A minibinder against a Collinsella C40 family peptidase

The binder covers a surface of the target, a C40 family peptidase from Collinsella, where strands bearing tyrosine, tryptophan and histidine side chains meet several loops. The starting design has 63 residues and lays its first helix across this surface, with the second helix touching alongside. All structures and outcomes are computed rather than measured, with each change judged by how a predictive model scores the interface.

Target sequence: QPQTPSQPEAPSKPSKPSTPDYGSDSGNAPSSVVDIALAQVGKEYVYGTAGPNTFDCSGLVSYSYAQVGYSITHWSQGQFNLVQSKGHLVRSTSSLKPGDLVFWGYSATSIYHVGIYIGGGRYVHASMPGVGVVTATLNTGSSTYMGGGSPV

Starting binder sequence: QDKKVLRNLINLIHWIEDVLENEPLSEKERKRYEKILKEKIKEKDELIRKLRENGEFEFFEDQ

Structure prediction before any mutation:
């Protein structure tokens, strides 16, 4: 049997530098928010922080959206309230778009965690100290999942 | 300020509890997260004591 030569996968195509996208799209976060948030994977969780070096859950959101021109409060409840006030809150994963926020809480007034949906049933978040910024599978069947949507 | 730090710490504790209750964790992950939880509860208790000693405990925890 021929031995597979040690040849690399096709190289990553050269990418042009990413420019923040300042479009105002109705109900959708720009895809560059996802790229910004994913670039933070591996950074540490420190409560009360919003980048560039460390994040808490709502700080990752606030930082990522700031890079594309949106000022969003550094407070997970406030972020939930914003999504809700825009009429964007949904529960179904099929209704989520990359860049949408996803929330956990005891109720709509007791939100304690937030992440950024990245598509494919996955999200990125600053999870907890010692774990940091990571991706994870979204479990919408949990009783503490409070829905998600676009904050813009 | 210490009151915002306390709010964030309480939210973190709730999130760790959520993960421990609702996520499929390996035994190693579960032990690790339980240790983090205990450490954060201790930090919360110490911060509450500090705020009470300084007369700064005006935090509204229930909304």

Mutations are always in the binder, and each variant is made from and compared with the running best.

Variant 1. Asparagine 8 goes to threonine, leucine 12 to tyrosine and lysine 40 to alanine. On the target, Asn8 grazes Tyr47, Gly48 and Asp56, Leu12 sits against Tyr45, Met128 and Pro129, and Lys40 rests on Pro129. The variant is far inferior by the score and has no reliable pose. Tyrosine may be too large for the space Leu12 fills, though the other mutations could contribute.

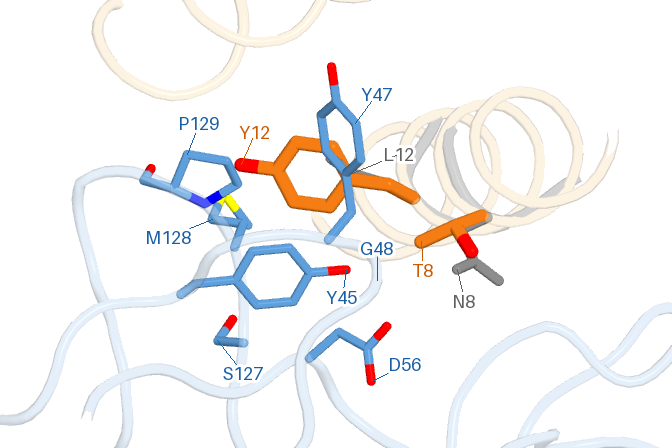
Leucine 12 to tyrosine and asparagine 8 to threonine, overlaid on the earlier pose near target Tyr45, Tyr47 and Met128, with old side chains gray, new ones orange and target residues blue. In every panel, a dashed line is a polar contact in that particular model; the text counts only contacts that most of the models share.

Variant 2. Valine 5 becomes isoleucine and isoleucine 36 becomes methionine. Val5 lies on target Tyr47, while Ile36 only brushes target Met128 and Pro129. The pair is computed to be strongly unfavorable. Ile5 keeps Tyr47 and Met36 reaches Pro129. Elsewhere, hydrogen bonds to target Tyr106 and Gly130 give way to new ones with His74 and Ser76. These exchanges do not explain so large a drop.

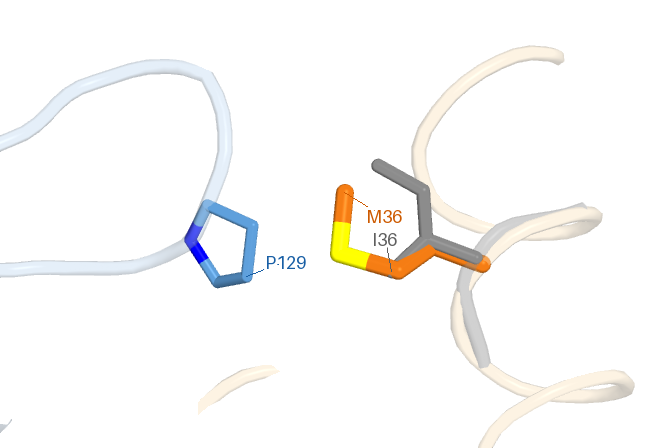
Isoleucine 36 to methionine beside target Pro129, with the old binder overlaid on the new pose.

Variant 3. The mutations are leucine 9 to tyrosine, aspartate 18 to leucine and tyrosine 33 to tryptophan. Leu9 touches target Tyr47, Asp18 hydrogen bonds to target Tyr112 and Thr144, and Tyr33 covers target Met128 and Val131. Predicted binding diminishes sharply, and the model cannot place the binder with confidence. Leucine cannot make the aspartate's hydrogen bonds, and the two larger aromatics may crowd their sites.

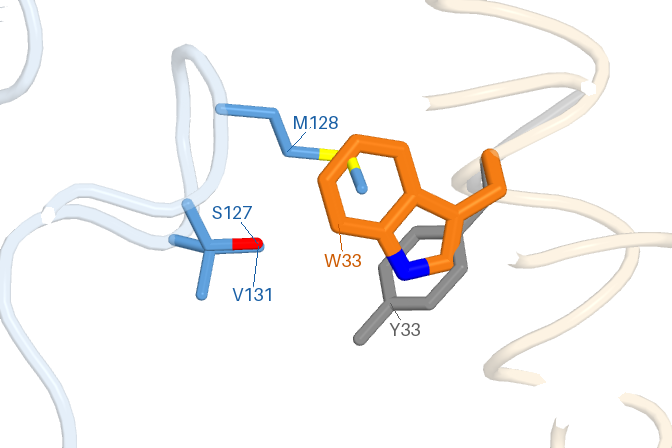
Tyrosine 33 to tryptophan near target Ser127, Met128 and Val131, overlaid on the earlier pose.

Variant 4. Histidine 14 changes to alanine and aspartate 18 to histidine. His14 lies against target Tyr106 and Tyr112, hydrogen bonding to the former, and Asp18 bonds to target Tyr112 and Thr144. The change is predicted to stabilize the complex, and this variant becomes the running best. Ala14 still touches both tyrosines, without the hydrogen bond. His18 keeps the bond to Thr144 and packs against Tyr112 and target Trp104. A polar ring plausibly suits this aromatic patch better than a carboxylate, although neither mutation is tested alone.

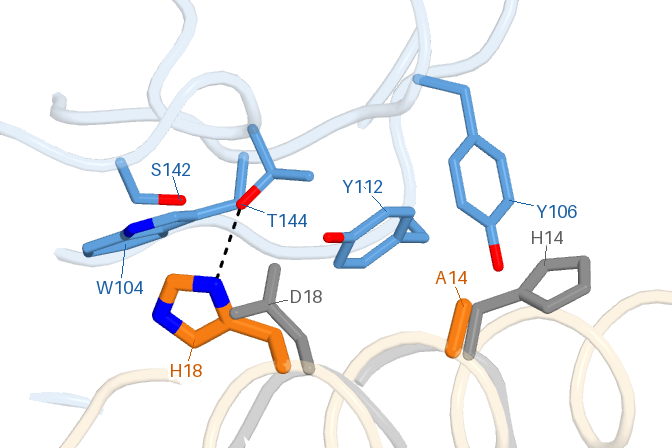
Aspartate 18 to histidine and histidine 14 to alanine, with target Trp104, Tyr106, Tyr112 and Thr144.

Variant 5. Asparagine 11 goes to valine, tryptophan 15 to asparagine and isoleucine 16 to tryptophan. Asn11 contacts target Tyr112 and Ile16 target Met128. Trp15 nestles among target Trp104, Tyr112, His113 and His125, and hydrogen bonds to Ser127. By the score the result is far inferior, with no dependable placement. Loss of the large indole ring is the likeliest cause, since asparagine could fill little of its pocket.

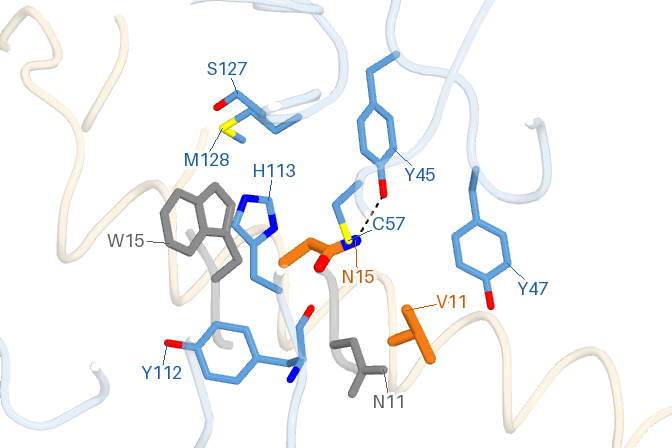
Tryptophan 15 to asparagine and asparagine 11 to valine, with target residues including Tyr112, His113, Ser127 and Met128.

Variant 6. This variant takes leucine 12 to serine, histidine 18 to isoleucine and lysine 40 to tryptophan. Leu12 touches target Met128 and Pro129, and Lys40 shares Pro129. His18 meets target Trp104, Tyr112 and Thr144. The mutations are predicted to destabilize the complex severely, leaving the pose uncertain. Serine offers little hydrophobic surface and isoleucine cannot bond to Thr144, so two interactions may be lost at once.

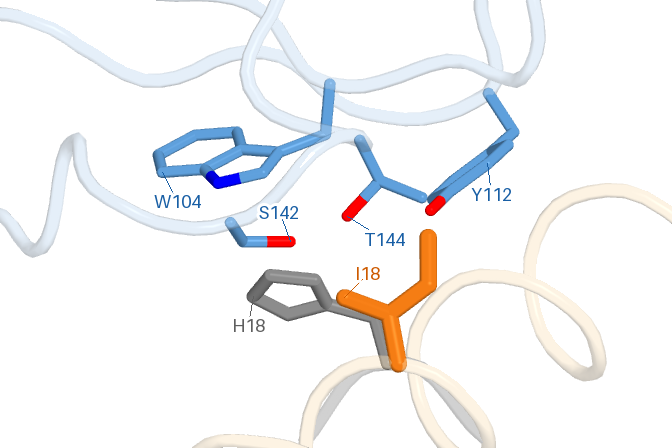
Histidine 18 to isoleucine near target Trp104, Tyr112 and Thr144, overlaid on the earlier pose.

Variant 7. Lysine 4 becomes arginine, asparagine 11 aspartate and asparagine 22 lysine. The backbone of Lys4 hydrogen bonds to target Tyr47, while Asn11 rests on target Tyr112 and Asn22 on target Ser142. The combination is computed to be unfavorable. Arg4 loses the backbone bond and only skims target His74, Asp11 stays on Tyr112, and Lys22 bonds to target Ser143. Contacts with Tyr47 are both gained and lost, and no clear cause emerges.

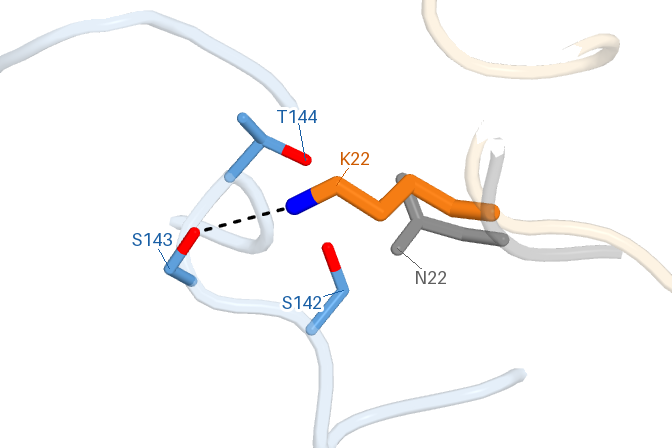
Asparagine 22 to lysine beside target Ser142, Ser143 and Thr144.

Variant 8. Asparagine 8 changes to methionine, tryptophan 15 to asparagine and glutamate 17 to valine. Asn8 lies on target Tyr47, Trp15 fills its aromatic pocket, and Glu17 hardly reaches target Tyr106. The variant is predicted to diminish binding greatly, and no trustworthy pose is found. Asn15 has now given this result with two different sets of companions, which strengthens the suspicion that the pocket needs the indole.

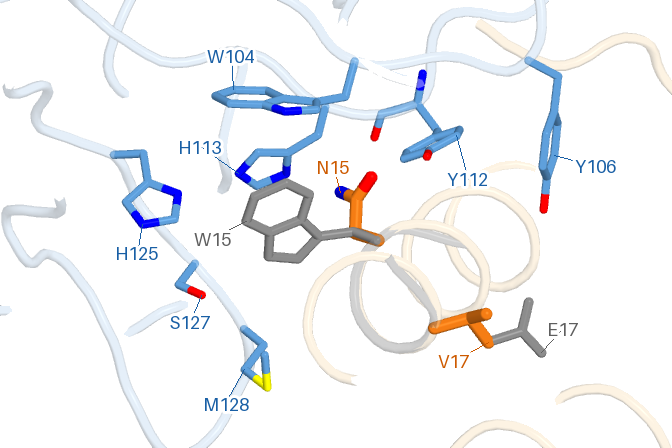
Tryptophan 15 to asparagine and glutamate 17 to valine near target Trp104, Tyr106, Tyr112 and His113, overlaid on the earlier pose.

Variant 9. The mutations are valine 5 to leucine, asparagine 8 to alanine and isoleucine 36 to valine. Val5 and Asn8 both touch target Tyr47, and Ile36 touches target Met128. This variant is superior by the score and takes over as the running best, keeping Ala14 and His18. Leu5 and Ala8 remain on Tyr47, now joined by the binder's Leu9 and Leu12. Val36 moves to target Pro129, and binder Arg7 regains target Trp75, while Arg32 loses its bond to target Gly130. The small alanine may let the helix settle its leucines around the tyrosine ring, but the three mutations share the credit.

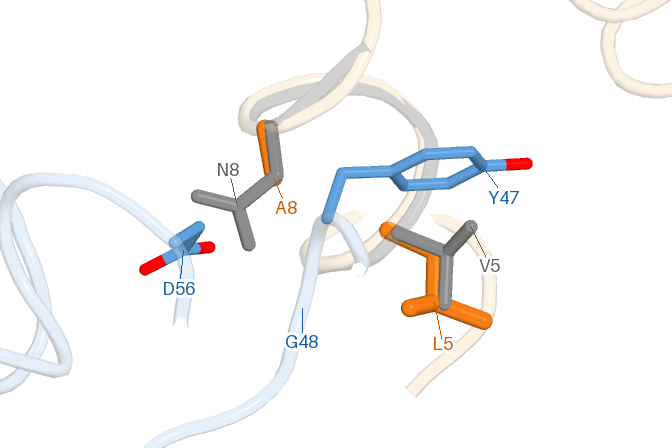
Asparagine 8 to alanine and valine 5 to leucine near target Tyr47, Gly48 and Asp56, with the old binder overlaid on the new pose.

Variant 10. Glutamine 1 goes to serine and tryptophan 15 to leucine. Gln1 has no lasting contact with the target, whereas Trp15 occupies the pocket beside target Ser127. The computed effect is strongly unfavorable. Leu15 touches target Tyr112, His113 and Met128, but misses Trp104 and His125 and cannot bond to Ser127. The pose shifts, and binder His18 loses its bond to target Thr144. Since Ser1 also stays off the target, the loss probably comes from position 15, where hydrophobicity alone seems insufficient.

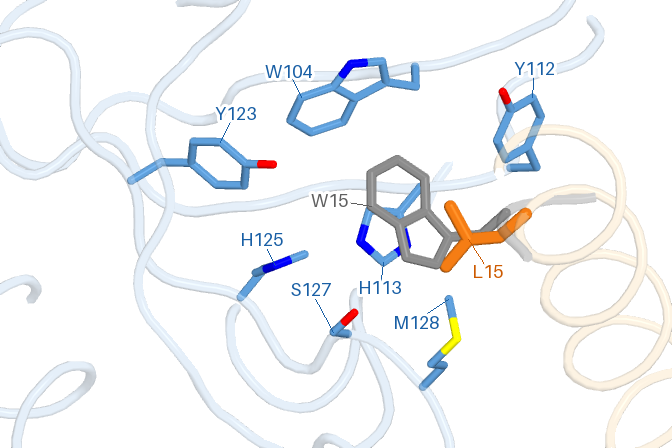
Tryptophan 15 to leucine among target Trp104, Tyr112, His113, His125, Ser127 and Met128.

Variant 11. Lysine 3 becomes valine, asparagine 11 aspartate and phenylalanine 60 glycine. Lys3 makes no consistent contact, Asn11 lies on target Tyr112, and Phe60 grazes target Glu9. The score is essentially unchanged, and the running best stands. Asp11 keeps Tyr112, while Val3 and Gly60 are off the interface. Aspartate, similar in shape to asparagine, appears tolerated here, suggesting that the drop in variant 7 owes more to Arg4 or Lys22.

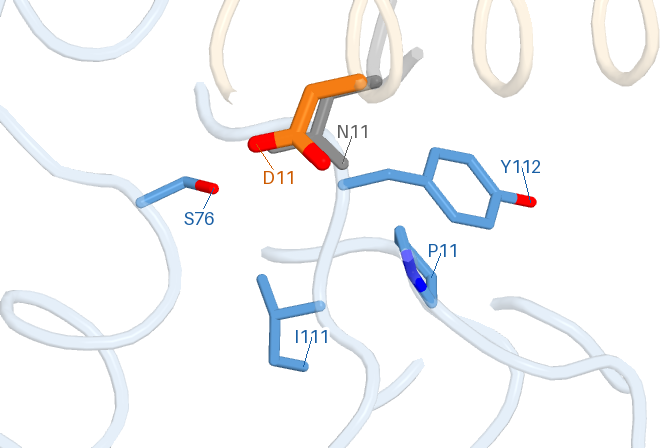
Asparagine 11 to aspartate near target Ser76, Ile111 and Tyr112.

Variant 12. Glutamine 1 changes to asparagine and glutamate 17 to lysine. Gln1 is free of the target, and Glu17 only brushes target Tyr106. The pair is computed to be about neutral and is not carried forward. The pose shifts, and neither new residue holds a contact. Position 17 probably tolerates the charge reversal because it lies at the margin of the interface.

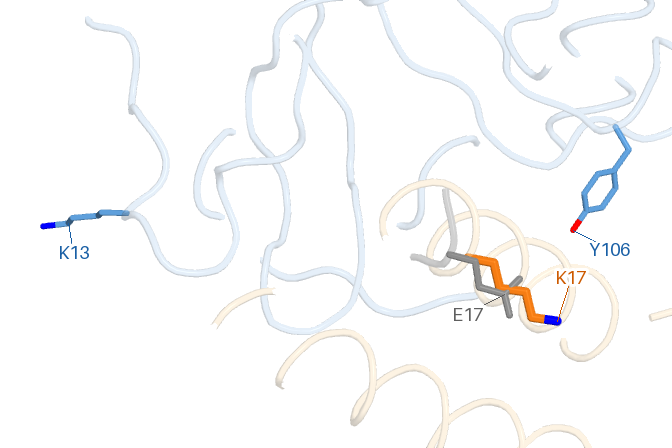
Glutamate 17 to lysine with target Lys13 and Tyr106.

Variant 13. Leucine 5 goes to histidine and leucine 9 to arginine. Both leucines lie against target Tyr47. The mutations are predicted to destabilize the complex. Neither replacement keeps a steady contact, and binder Glu43 loses its hydrogen bond to Tyr47. Binder Arg7 and Val36 also leave target Trp75 and Pro129. More polar side chains probably break up the hydrophobic cluster around the ring.

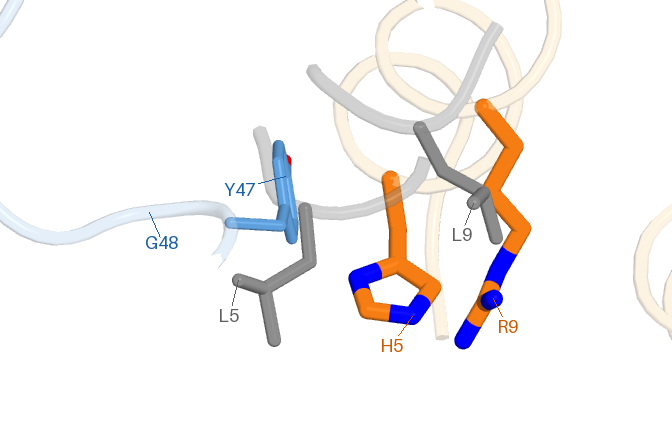
Leucine 5 to histidine and leucine 9 to arginine near target Tyr47 and Gly48.

Variant 14. This variant takes lysine 4 to arginine, leucine 9 to phenylalanine and isoleucine 10 to phenylalanine. Of the three, only Leu9 now holds a contact, with target Tyr47. It proves inferior by the score. Arg4 makes a backbone hydrogen bond to Tyr47, but neither phenylalanine engages the target. The pose shifts, and binder Leu12 also leaves Tyr47. Shape may matter at position 9 as well as hydrophobicity, although Arg4, shared with variant 7, is another suspect.

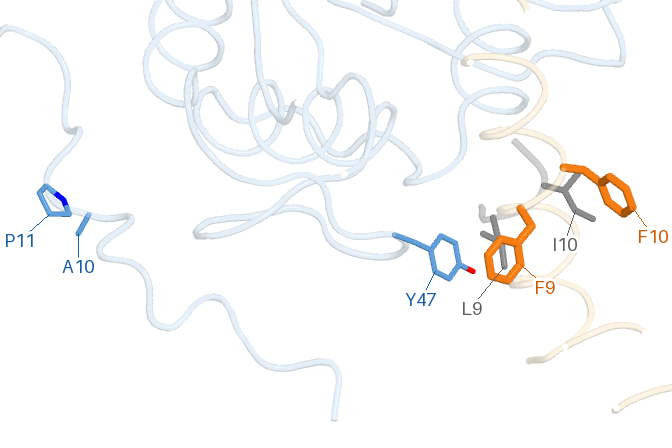
Isoleucine 10 and leucine 9 to phenylalanine, with target Ala10, Pro11 and Tyr47.

Variant 15. Isoleucine 10 becomes valine, leucine 12 phenylalanine and isoleucine 16 leucine. Ile10 is off the interface, Leu12 spans target Tyr45, Tyr47, Met128 and Pro129, and Ile16 rests on Met128. Predicted binding is greatly diminished. Leu16 keeps Met128 and Phe12 keeps every partner except Tyr47, but binder Trp15 loses a hydrogen bond to target Ser127 and Val36 leaves Pro129. The bulkier ring may nudge the neighboring tryptophan out of position, though its effect is not isolated.

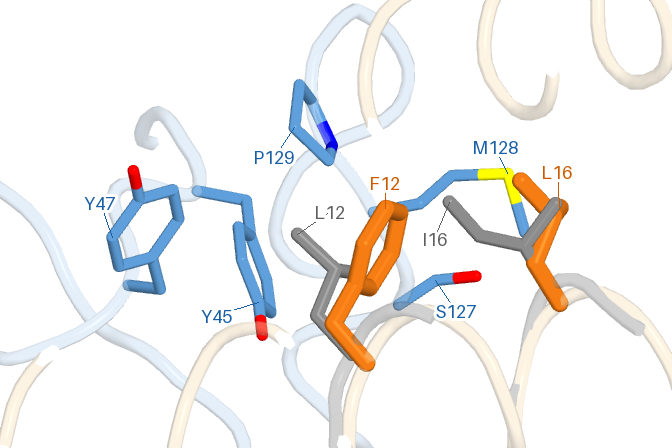
Leucine 12 to phenylalanine and isoleucine 16 to leucine, with target Tyr45, Tyr47, Ser127, Met128 and Pro129.

Variant 16. Leucine 9 changes to lysine and phenylalanine 60 to aspartate. Leu9 sits on target Tyr47, and Phe60 scarcely meets target Glu9. The change is computed to be unfavorable. Neither new residue holds the target, the pose shifts, and binder Arg7, Leu12 and Val36 each lose a contact. Because variant 11 tolerates the removal of Phe60, losing Leu9 is the likelier cause.

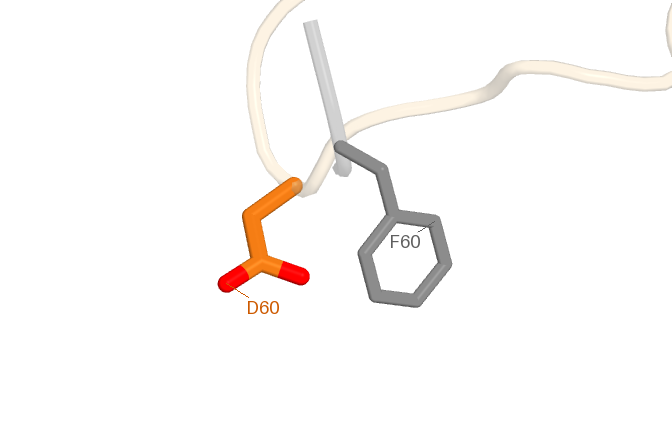
Phenylalanine 60 to aspartate, with the old binder overlaid on the new pose and no target residue close enough to draw.

The overall best is variant 9, which is superior to the start by the score and has a confidently predicted interface. It carries valine 5 to leucine, asparagine 8 to alanine, histidine 14 to alanine, aspartate 18 to histidine and isoleucine 36 to valine.

Final binder sequence: QDKKLLRALINLIAWIEHVLENEPLSEKERKRYEKVLKEKIKEKDELIRKLRENGEFEFFEDQ

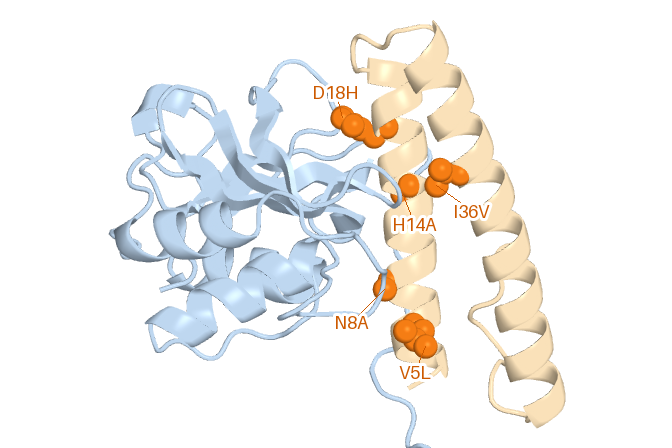
The final complex, with the target pale blue, the binder pale orange and the side chains that differ from the start as orange spheres.

The predictions favor a helix anchored by binder Trp15, whose indole packs among target Trp104, Tyr112, His113 and His125 and hydrogen bonds to Ser127. Beside it, they favor alanine at position 14 paired with histidine at 18, a ring that can both pack on target Trp104 and Tyr112 and bond to Thr144. Target Tyr47 is best served by aliphatic side chains, namely the binder's Leu5, Ala8, Leu9 and Leu12, with a hydrogen bond from Glu43. Binder Leu12, Ile16, Val19, Tyr33 and Val36 supply hydrophobic cover for the target loop around Met128 and Pro129.

The predictions argue against shrinking Trp15, putting charged or aromatic residues at 9, using serine or an aromatic at 12, and placing a purely aliphatic residue at 18, although all these changes come with other mutations. Binder positions 1, 3, 17 and 60 appear more forgiving, and position 11 accepts either asparagine or aspartate.